# Mutations in a minibinder against a DUF1353 protein

## The starting design

The starting design is a 90-residue helical minibinder modelled against a DUF1353 domain-containing protein from Rhodobacterales. All structures and effects here come from comparing computed predictions, and none is measured.

Target sequence: MHRFALLLALLLAACGHVDYDAVPAGRFKGTLFVMWVGEGGGAGDGRFVYVPNPRDPLRLVRAKGSPQVIQPEMIYTDGGSIPRAGQMFNGFAPWGYAPAYMIHDWLFVARHCLTDGAATEAEHQIAAMEFQDSAEIIAEAIKALIVSGQVRPNDIAPKVIAGAVAGPISYRRWTVKGDCAQDRVSAADRAAAEAGIPGSATVLRGMRKQLDDGSLVAVKPGRIVTTLRF

Starting binder sequence: MKYDPENDTKEDIIILMIETVEIMEEELEEHNANKDLREELKRLAKKAAKAIKANASKKELKDILIELLKFSFKYHMDAKDSPEFKAPDQ

The two are predicted to dock like this:
């Protein structure tokens, strides 16, 4: 009968619960760029990348927990895409919650790449995190944004966001196998994003591609659509 | 309508609840959502309607609105484009 008890324990672990009001606020430090790197993307409005400033990278300092500092790496983003119902709601304004979304989404990329055996050194630092930790951390990050004044306080959007990532579907995404490679920012988009960082010494002419007629074209730097500093 | 969480009224919350249900009914139909998703939306819609008819408190209505918006966000993030959440061919 131990197999039934183990199976039941696994089913219970598939559901997270976040008491948003009880979660402590974290604190953001550093700088995050949101960049457009080209046409396409899931919604057809472009490909977007969260880019930490390498000279002062975005990081979340937790009040408690291990690791206490979460420093995400570059990842794709859907631009803070929200459902139609949320678009009627000023509290979900695009980019306002972007640093919290970046932290959460990077934890999922890190989990995927740990599962697939392709994690970076930074991603290995979160190897001990469980799904419940990911749900609590986005709540800590949202509160950090409110405390810092980046977003206005409200009693709906934070609870919707934190609660939406705590369910069984999000747990399945946490445990999925084989997603690491497609989660990675492509070499071309990474080069564009790095060239778009303010103060970059990268010469645009040094990043070129050859067209079918033999001519050379510079690879364009990513375009910053917003900057968040803490 | 643009909802302002700092200056909301009970009527604003009711309007947003109704609009959220209508938007989600439309989206589930457009994307051929499976029975489980449609039944969950029906449950939430009935819960909302019952609370509105009972003249529930602003706080209780807000809590139900949060449930509706959580459903909308979960569907958008996880289910909208997944084959397992679509109804079988008829």
């Amino acid at each position: 009968m131990h197999r039934f008890a183990l199976l039941l324990a696994l089913l219970l672990a598939a559901c997270g619960h976040v008491d948003y009001d009880a979660v402590p606020a974290g604190r953001f430090k550093g700088t995050l760029f949101v960049m457009w790197v080209g046409e396409g993307g899931g919604a057809g409005d472009g490909r977007f990348v969260y880019v930490p400033n390498p000279r002062d990278p975005l990081r979340l300092v937790r009040a408690k927990g291990s690791p206490q500092v979460i420093q995400p790496e570059m990842i794709y983003t859907d631009g803070g895409s929200i459902p139609r119902a949320g678009q009627m709601f000023n509290g979900f304004a695009p980019w306002g919650y972007a640093p919290a979304y970046m932290i959460h989404d990077w934890l999922f990329v890190a989990r995927h790449c740990l599962t697939d055996g392709a994690a970076t050194e930074a991603e290995h630092q979160i190897a001990a995190m469980e799904f419940q930790d990911s749900a609590e951390i986005i709540a800590e990050a949202i509160k950090a944004l409110i405390v810092s004044g980046q977003v206005r306080p409200n009693d709906i959007a934070p609870k919707v966001i934190a609660g939406a990532v705590a369910g069984p579907i999000s747990y399945r995404r946490w445990t999925v196998k084989g997603d690491c490679a497609q989660d990675r920012v492509s070499a071309a988009d990474r080069a564009a994003a790095e060239a778009g960082i303010p103060g970059s010494a990268t010469v645009l002419r040094g990043m070129r591609k050859q067209l079918d007629d033999g001519s050379l074209v510079a690879v364009k730097p990513g375009r910053i659509v917003t900057t968040l500093r803490f | 309508m643009k909802y302002d969480p700092e200056n909301d009224t009970k009527e604003d919350i009711i309007i947003l609840m109704i609009e959220t249900v209508e938007i989600m009914e439309e989206e589930l139909e457009e994307h051929n959502a499976n029975k489980d998703l449609r039944e969950e939306l029906k449950r939430l819609a009935k819960k909302a309607a019952k609370a509105i008819k009972a003249n529930a408190s602003k706080k209780e209505l807000k809590d139900i609105l949060i449930e509706l918006l959580k459903f909308s966000f979960k569907y958008h993030m996880d289910a909208k484009d997944s084959p397992e959440f679509k109804a079988p061919d008829q």

The binder's helix 3 lays Leu69 and Phe73 into a hydrophobic patch that includes target Ala85, Phe89, Phe92 and Val160. Helix 1 covers target Met88 and forms a salt bridge with target Arg84. In the binder's N-terminal loop, Tyr3 makes a backbone hydrogen bond with target Met88, while the C-terminal loop reaches target Ile169 and Arg172.

## Trial 1: S72Y and K74Y

In the prediction, S72Y with K74Y appears to impair binding. Both sites are on helix 3, where Ser72 only grazes target Pro83 and Ala85, and Lys74 rests on target Ala164. With the tyrosines, the binder cannot be placed reliably. The rings may be too bulky for this face of the helix, though neither is tested alone. The starting design stays.

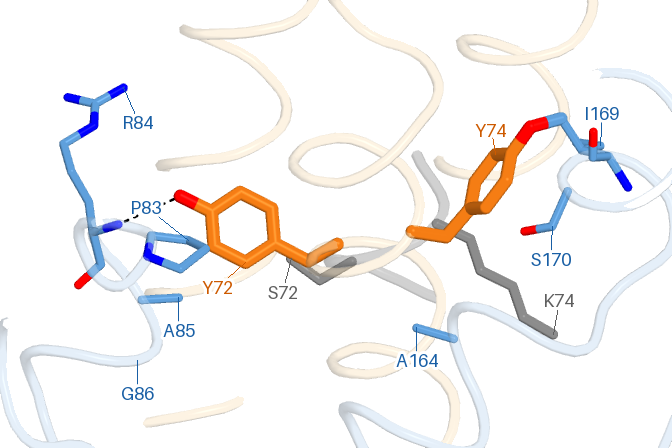
Binder mutations S72Y and K74Y near target Pro83, Ala85, Ala164 and Ile169, with old side chains gray, new ones orange and target residues blue. Dashes in these pictures mark polar contacts in a single prediction; the text goes by what most predictions agree on, which may be fewer bonds.

## Trial 2: P5R and L69Y

P5R with L69Y: a far worse predicted binder. Pro5, in the N-terminal loop, lies against target Asn154, and Leu69 of helix 3 fits among target Ala85, Phe89 and Val160. The variant has no dependable pose from which to read contacts. Tyrosine may crowd the leucine's site, and losing proline may loosen the loop. Both mutations are dropped.

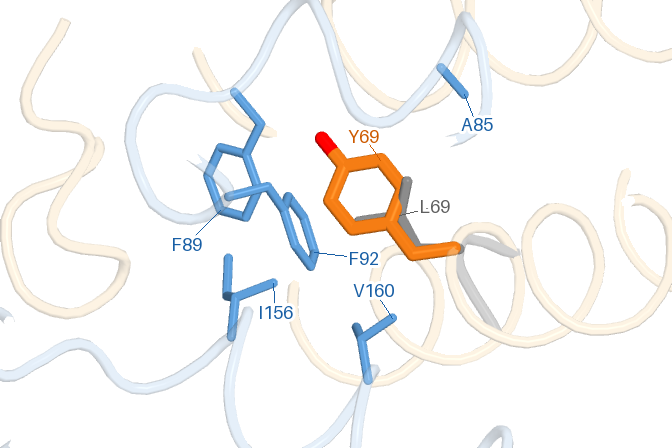
L69Y, with the variant laid onto the earlier pose, among target Ala85, Phe89 and Val160.

## Trial 3: H76D

The H76D variant's modelled grip is about the same as before. His76 of helix 3 hydrogen-bonds to target Ser81 and touches target Ile82 and Pro83, whereas aspartate keeps only the Pro83 contact. The histidine's other interactions seem to add little, or a new salt bridge from binder Glu27 to target Arg84 offsets their loss. His76 stays.

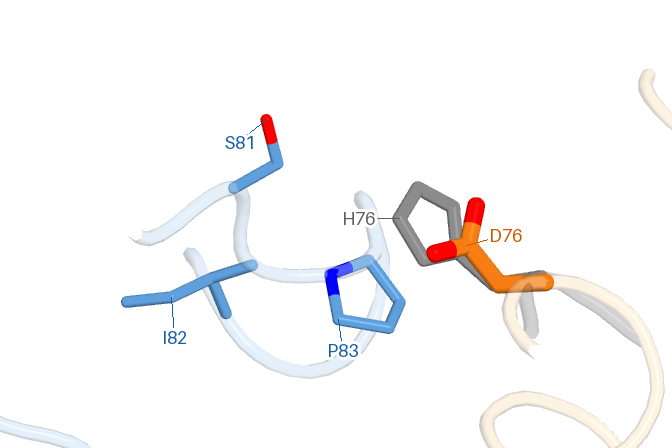
H76D beside target Ser81, Ile82 and Pro83.

## Trial 4: D8L and K70Q

Here is the call for D8L with K70Q: predicted binding is up. Binder Asp8 sits in the N-terminal loop near target Asp155, another negative charge. Leucine removes that pairing, though it only brushes target Phe89 and Ile156. On helix 3, Gln70 keeps the lysine's contacts with target Val160 and Gly163 and adds a hydrogen bond to the backbone of target Lys159. Reduced repulsion, the new bond or both could explain the gain. This becomes the best design so far.

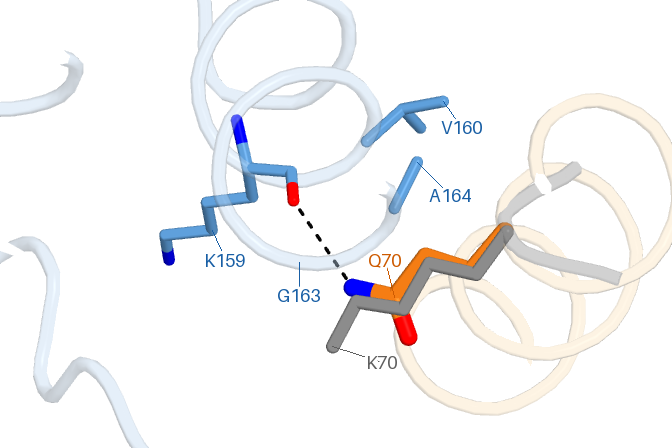
K70Q beside target Lys159, Val160, Gly163 and Ala164.

## Trial 5: D78K

With D78K, the binder is expected to bind much more tightly. Asp78, late in helix 3, touches target Ile169, hydrogen-bonds to target Ser170 and forms a salt bridge with target Arg173. Lysine hydrogen-bonds to target His104 and lies against the target's His104, Phe108, Ser170 and Arg173, while binder Glu84 takes over the salt bridge. The longer side chain probably fills a site that aspartate cannot reach, which outweighs bringing a positive charge near an arginine. D78K is carried forward.

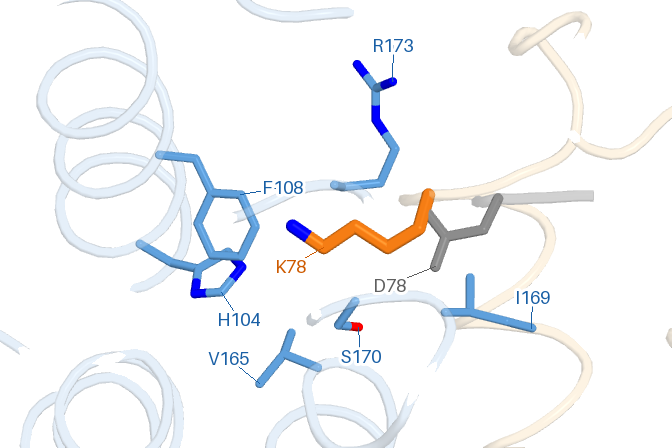
D78K among target His104, Phe108, Ser170 and Arg173.

## Trial 6: E6K and A79L

E6K with A79L appears to impair predicted binding severely. In the binder's loop, Lys6 touches target Asn154 as glutamate does. On helix 3, Leu79 settles against target Ile169, which alanine hardly reaches, and binder Lys74 loses its own contact there. These small shifts do not explain so large a loss. Neither mutation is kept.

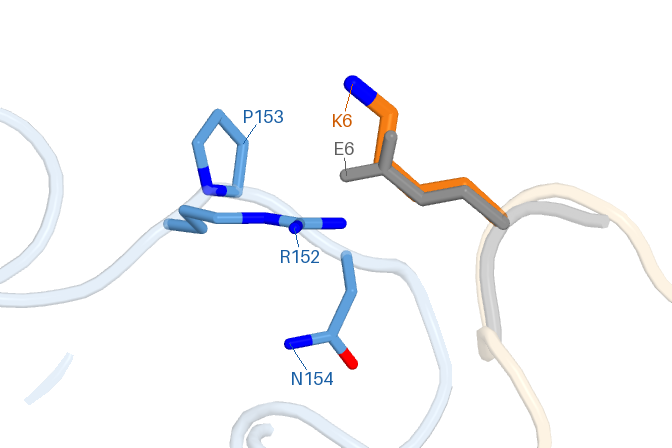
E6K near target Arg152, Pro153 and Asn154.

## Trial 7: Y3V

Y3V: a far worse binder, as computed. In the best design so far, binder Tyr3 makes backbone-to-backbone hydrogen bonds with target Met88 and Asn90 and leans on target Met88 and Phe89. Valine loses these and meets target Phe92 instead, as the pose shifts and binder Lys2 and Pro5 leave target Phe89. The backbone pairing may be what holds this loop in register. Tyr3 stays.

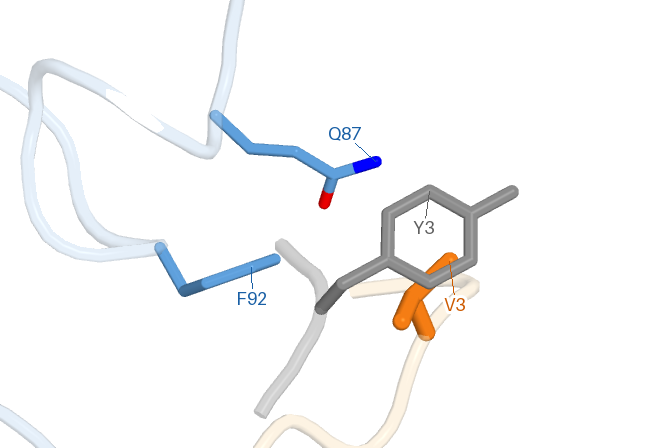
Y3V, with the old binder laid onto the new pose, near target Gln87 and Phe92.

## Trial 8: F73I

The F73I variant's predicted grip is far looser than before. Phe73 projects from helix 3 into a site lined by target Pro83, Gly86, Phe92, Val160 and Ile161. With isoleucine, no trustworthy pose emerges. Hydrophobicity alone seems insufficient, since a shorter, branched side chain probably cannot span the space that the ring fills. Phe73 stays.

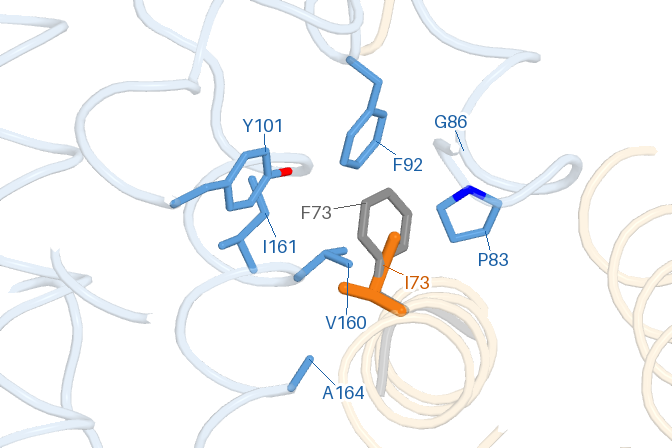
F73I among target Pro83, Gly86, Phe92, Val160 and Ile161.

## Trial 9: K74A

The call for K74A is that computed binding is up. Alanine keeps the lysine's contacts with target Ala164 and Ile169 but gives up a hydrogen bond to the backbone of target Ala166. Binder Leu37 and Phe71 now also reach target Ile169, although binder Asp4 loses its salt bridge with target Arg152. A small residue may let helix 3 settle closer, which would also fit the loss when tyrosine appears here alongside S72Y. K74A joins the best design so far.

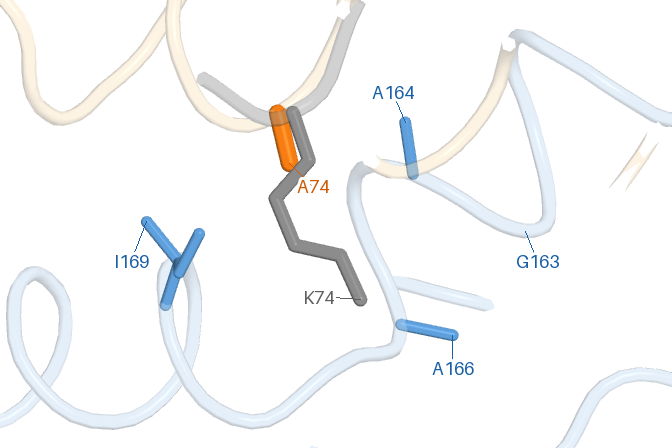
K74A beside target Ala164, Ala166 and Ile169.

## Trial 10: L69K

With L69K, the binder is expected to bind less tightly. Lysine keeps the contact with target Val160 and reaches target Met88, but loses target Ala85 and Phe89. Binder Tyr3 also loses its backbone bond to target Met88. Placing a charge in this hydrophobic patch is probably costly, and new contacts from binder Gln70 and Phe73 do not make up the difference. Leu69 stays.

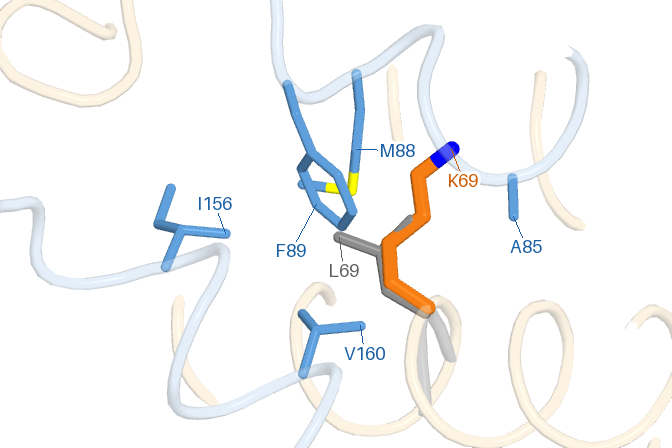
L69K among target Ala85, Met88, Phe89 and Val160.

## Trial 11: S82A

S82A appears to have essentially no effect on predicted binding. Serine and alanine both rest against target Arg173 from the binder's C-terminal loop, which suggests that the hydroxyl contributes little. The mutation is not kept.

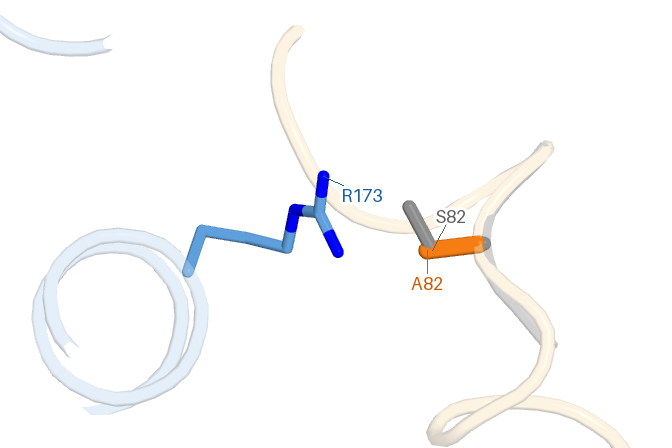
S82A beside target Arg173.

## Trial 12: Y3E and L37F

Y3E with L37F: a worse binder in the model. Binder Glu3 loses the tyrosine's backbone bonds and only skims target Phe89 and Asn90. On helix 2, Phe37 contacts target Ile169 just as leucine does. The loop change echoes Y3V and is the likelier cause, but this trial cannot separate the two. Both are dropped.

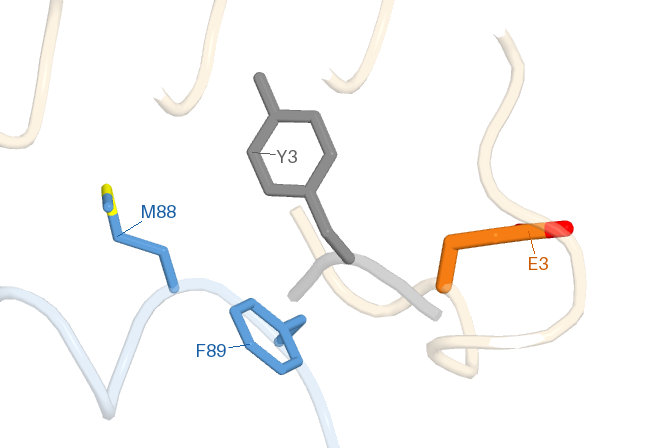
Y3E near target Met88 and Phe89.

## Trial 13: Y3R and P5V

With Y3R and P5V, the computed grip is hardly tighter or looser than before. Binder Arg3 gives up the tyrosine's packing against target Met88 yet keeps the backbone bonds to target Met88 and Asn90. Binder Val5 retains the proline's contacts with target Phe89, Asn154 and Ile156, trading target Asn90 for Gly91. Set beside valine and glutamate at position 3, this suggests that the backbone pairing matters more than the ring. The best design so far is unchanged.

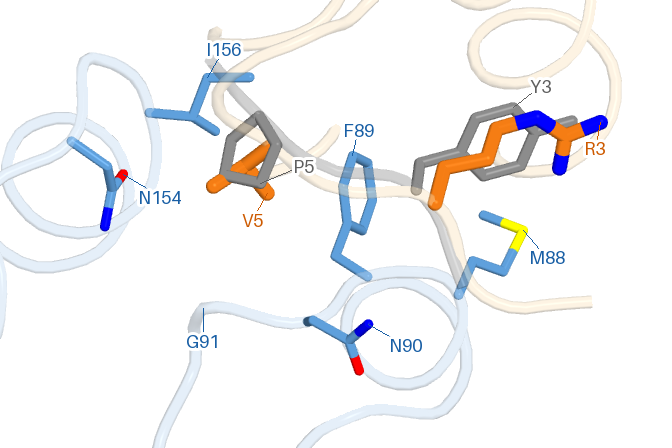
Y3R and P5V near target Met88, Phe89, Asn90, Asn154 and Ile156.

## Trial 14: E26D

For E26D, the call is that predicted binding is flat. Glu26 of helix 1 forms a salt bridge with target Arg84, which the shorter aspartate scarcely reaches. The bridge seems dispensable, as ion pairs that compete with water often are. Glu26 stays.

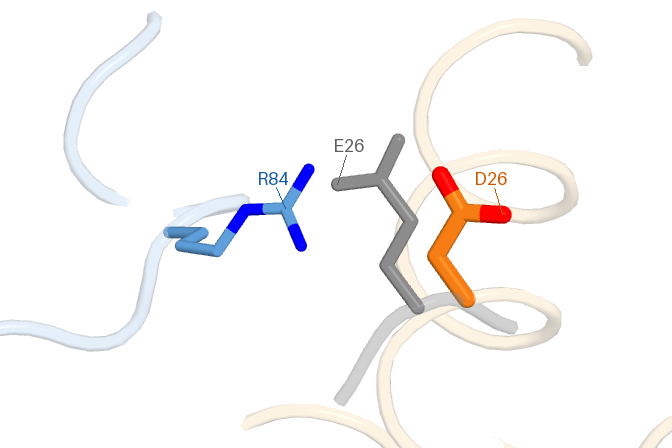
E26D beside target Arg84.

## Trial 15: E6N and E19K

With E6N and E19K, the binder is expected to bind more tightly. Binder Glu6 touches target Asn154 and hydrogen-bonds to the backbone of target Asp155. Asparagine, whose amide can both donate and accept, bonds to the backbone of both target Pro153 and Asp155. Binder Leu8 and Ile66 gain contact with target Ile156, and on helix 1, Lys19 lies against target Met88 as glutamate does. The loop offers the more visible explanation, but neither mutation is isolated. Both are kept.

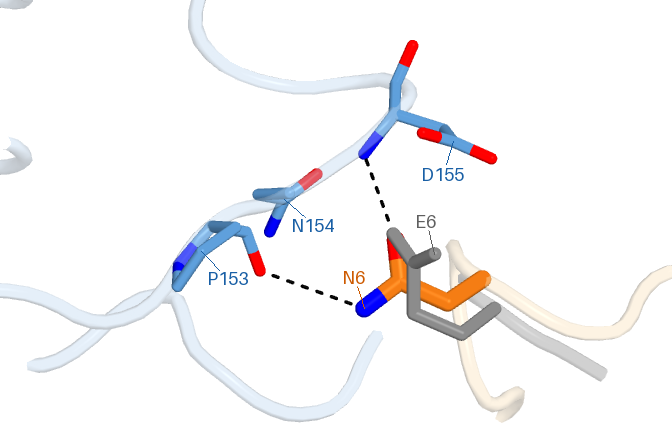
E6N beside target Pro153, Asn154 and Asp155.

## The best design

The best design overall is that of trial 15, which carries E6N, D8L, E19K, K70Q, K74A and D78K. It has a confidently modelled interface and is predicted to bind far better than the start.

Final binder sequence: MKYDPNNLTKEDIIILMIKTVEIMEEELEEHNANKDLREELKRLAKKAAKAIKANASKKELKDILIELLQFSFAYHMKAKDSPEFKAPDQ

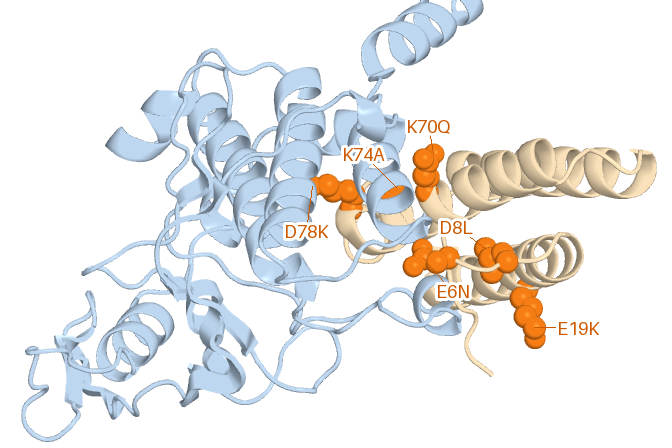
The whole final complex, with the target pale blue, the binder pale orange and side chains that differ from the start as orange spheres.

## What this target wants from a binder

The predictions favor a hydrophobic center on helix 3, with leucine at binder position 69 and phenylalanine at 73 covering the patch around target Phe89, Phe92 and Val160. Farther along, they favor a small residue at 74, facing target Ala164 and Ile169, and a lysine at 78 that reaches target His104 and Phe108.

In the N-terminal loop, they favor a residue at position 3 that preserves backbone pairing with target Met88 and Asn90, as tyrosine does, and as arginine does alongside P5V. Neutral Asn6 and Leu8 near target Asp155 also fare well, though only as tested together with binder Lys19 and Gln70, respectively. Binder positions 26, 76 and 82 tolerate the changes tried.

The predictions argue against a charge at 69, a shorter branched side chain at 73, and anything at 3 that breaks the backbone pairing. Paired mutations also give reason for caution with tyrosine at 69, 72 or 74, and with Lys6 combined with Leu79.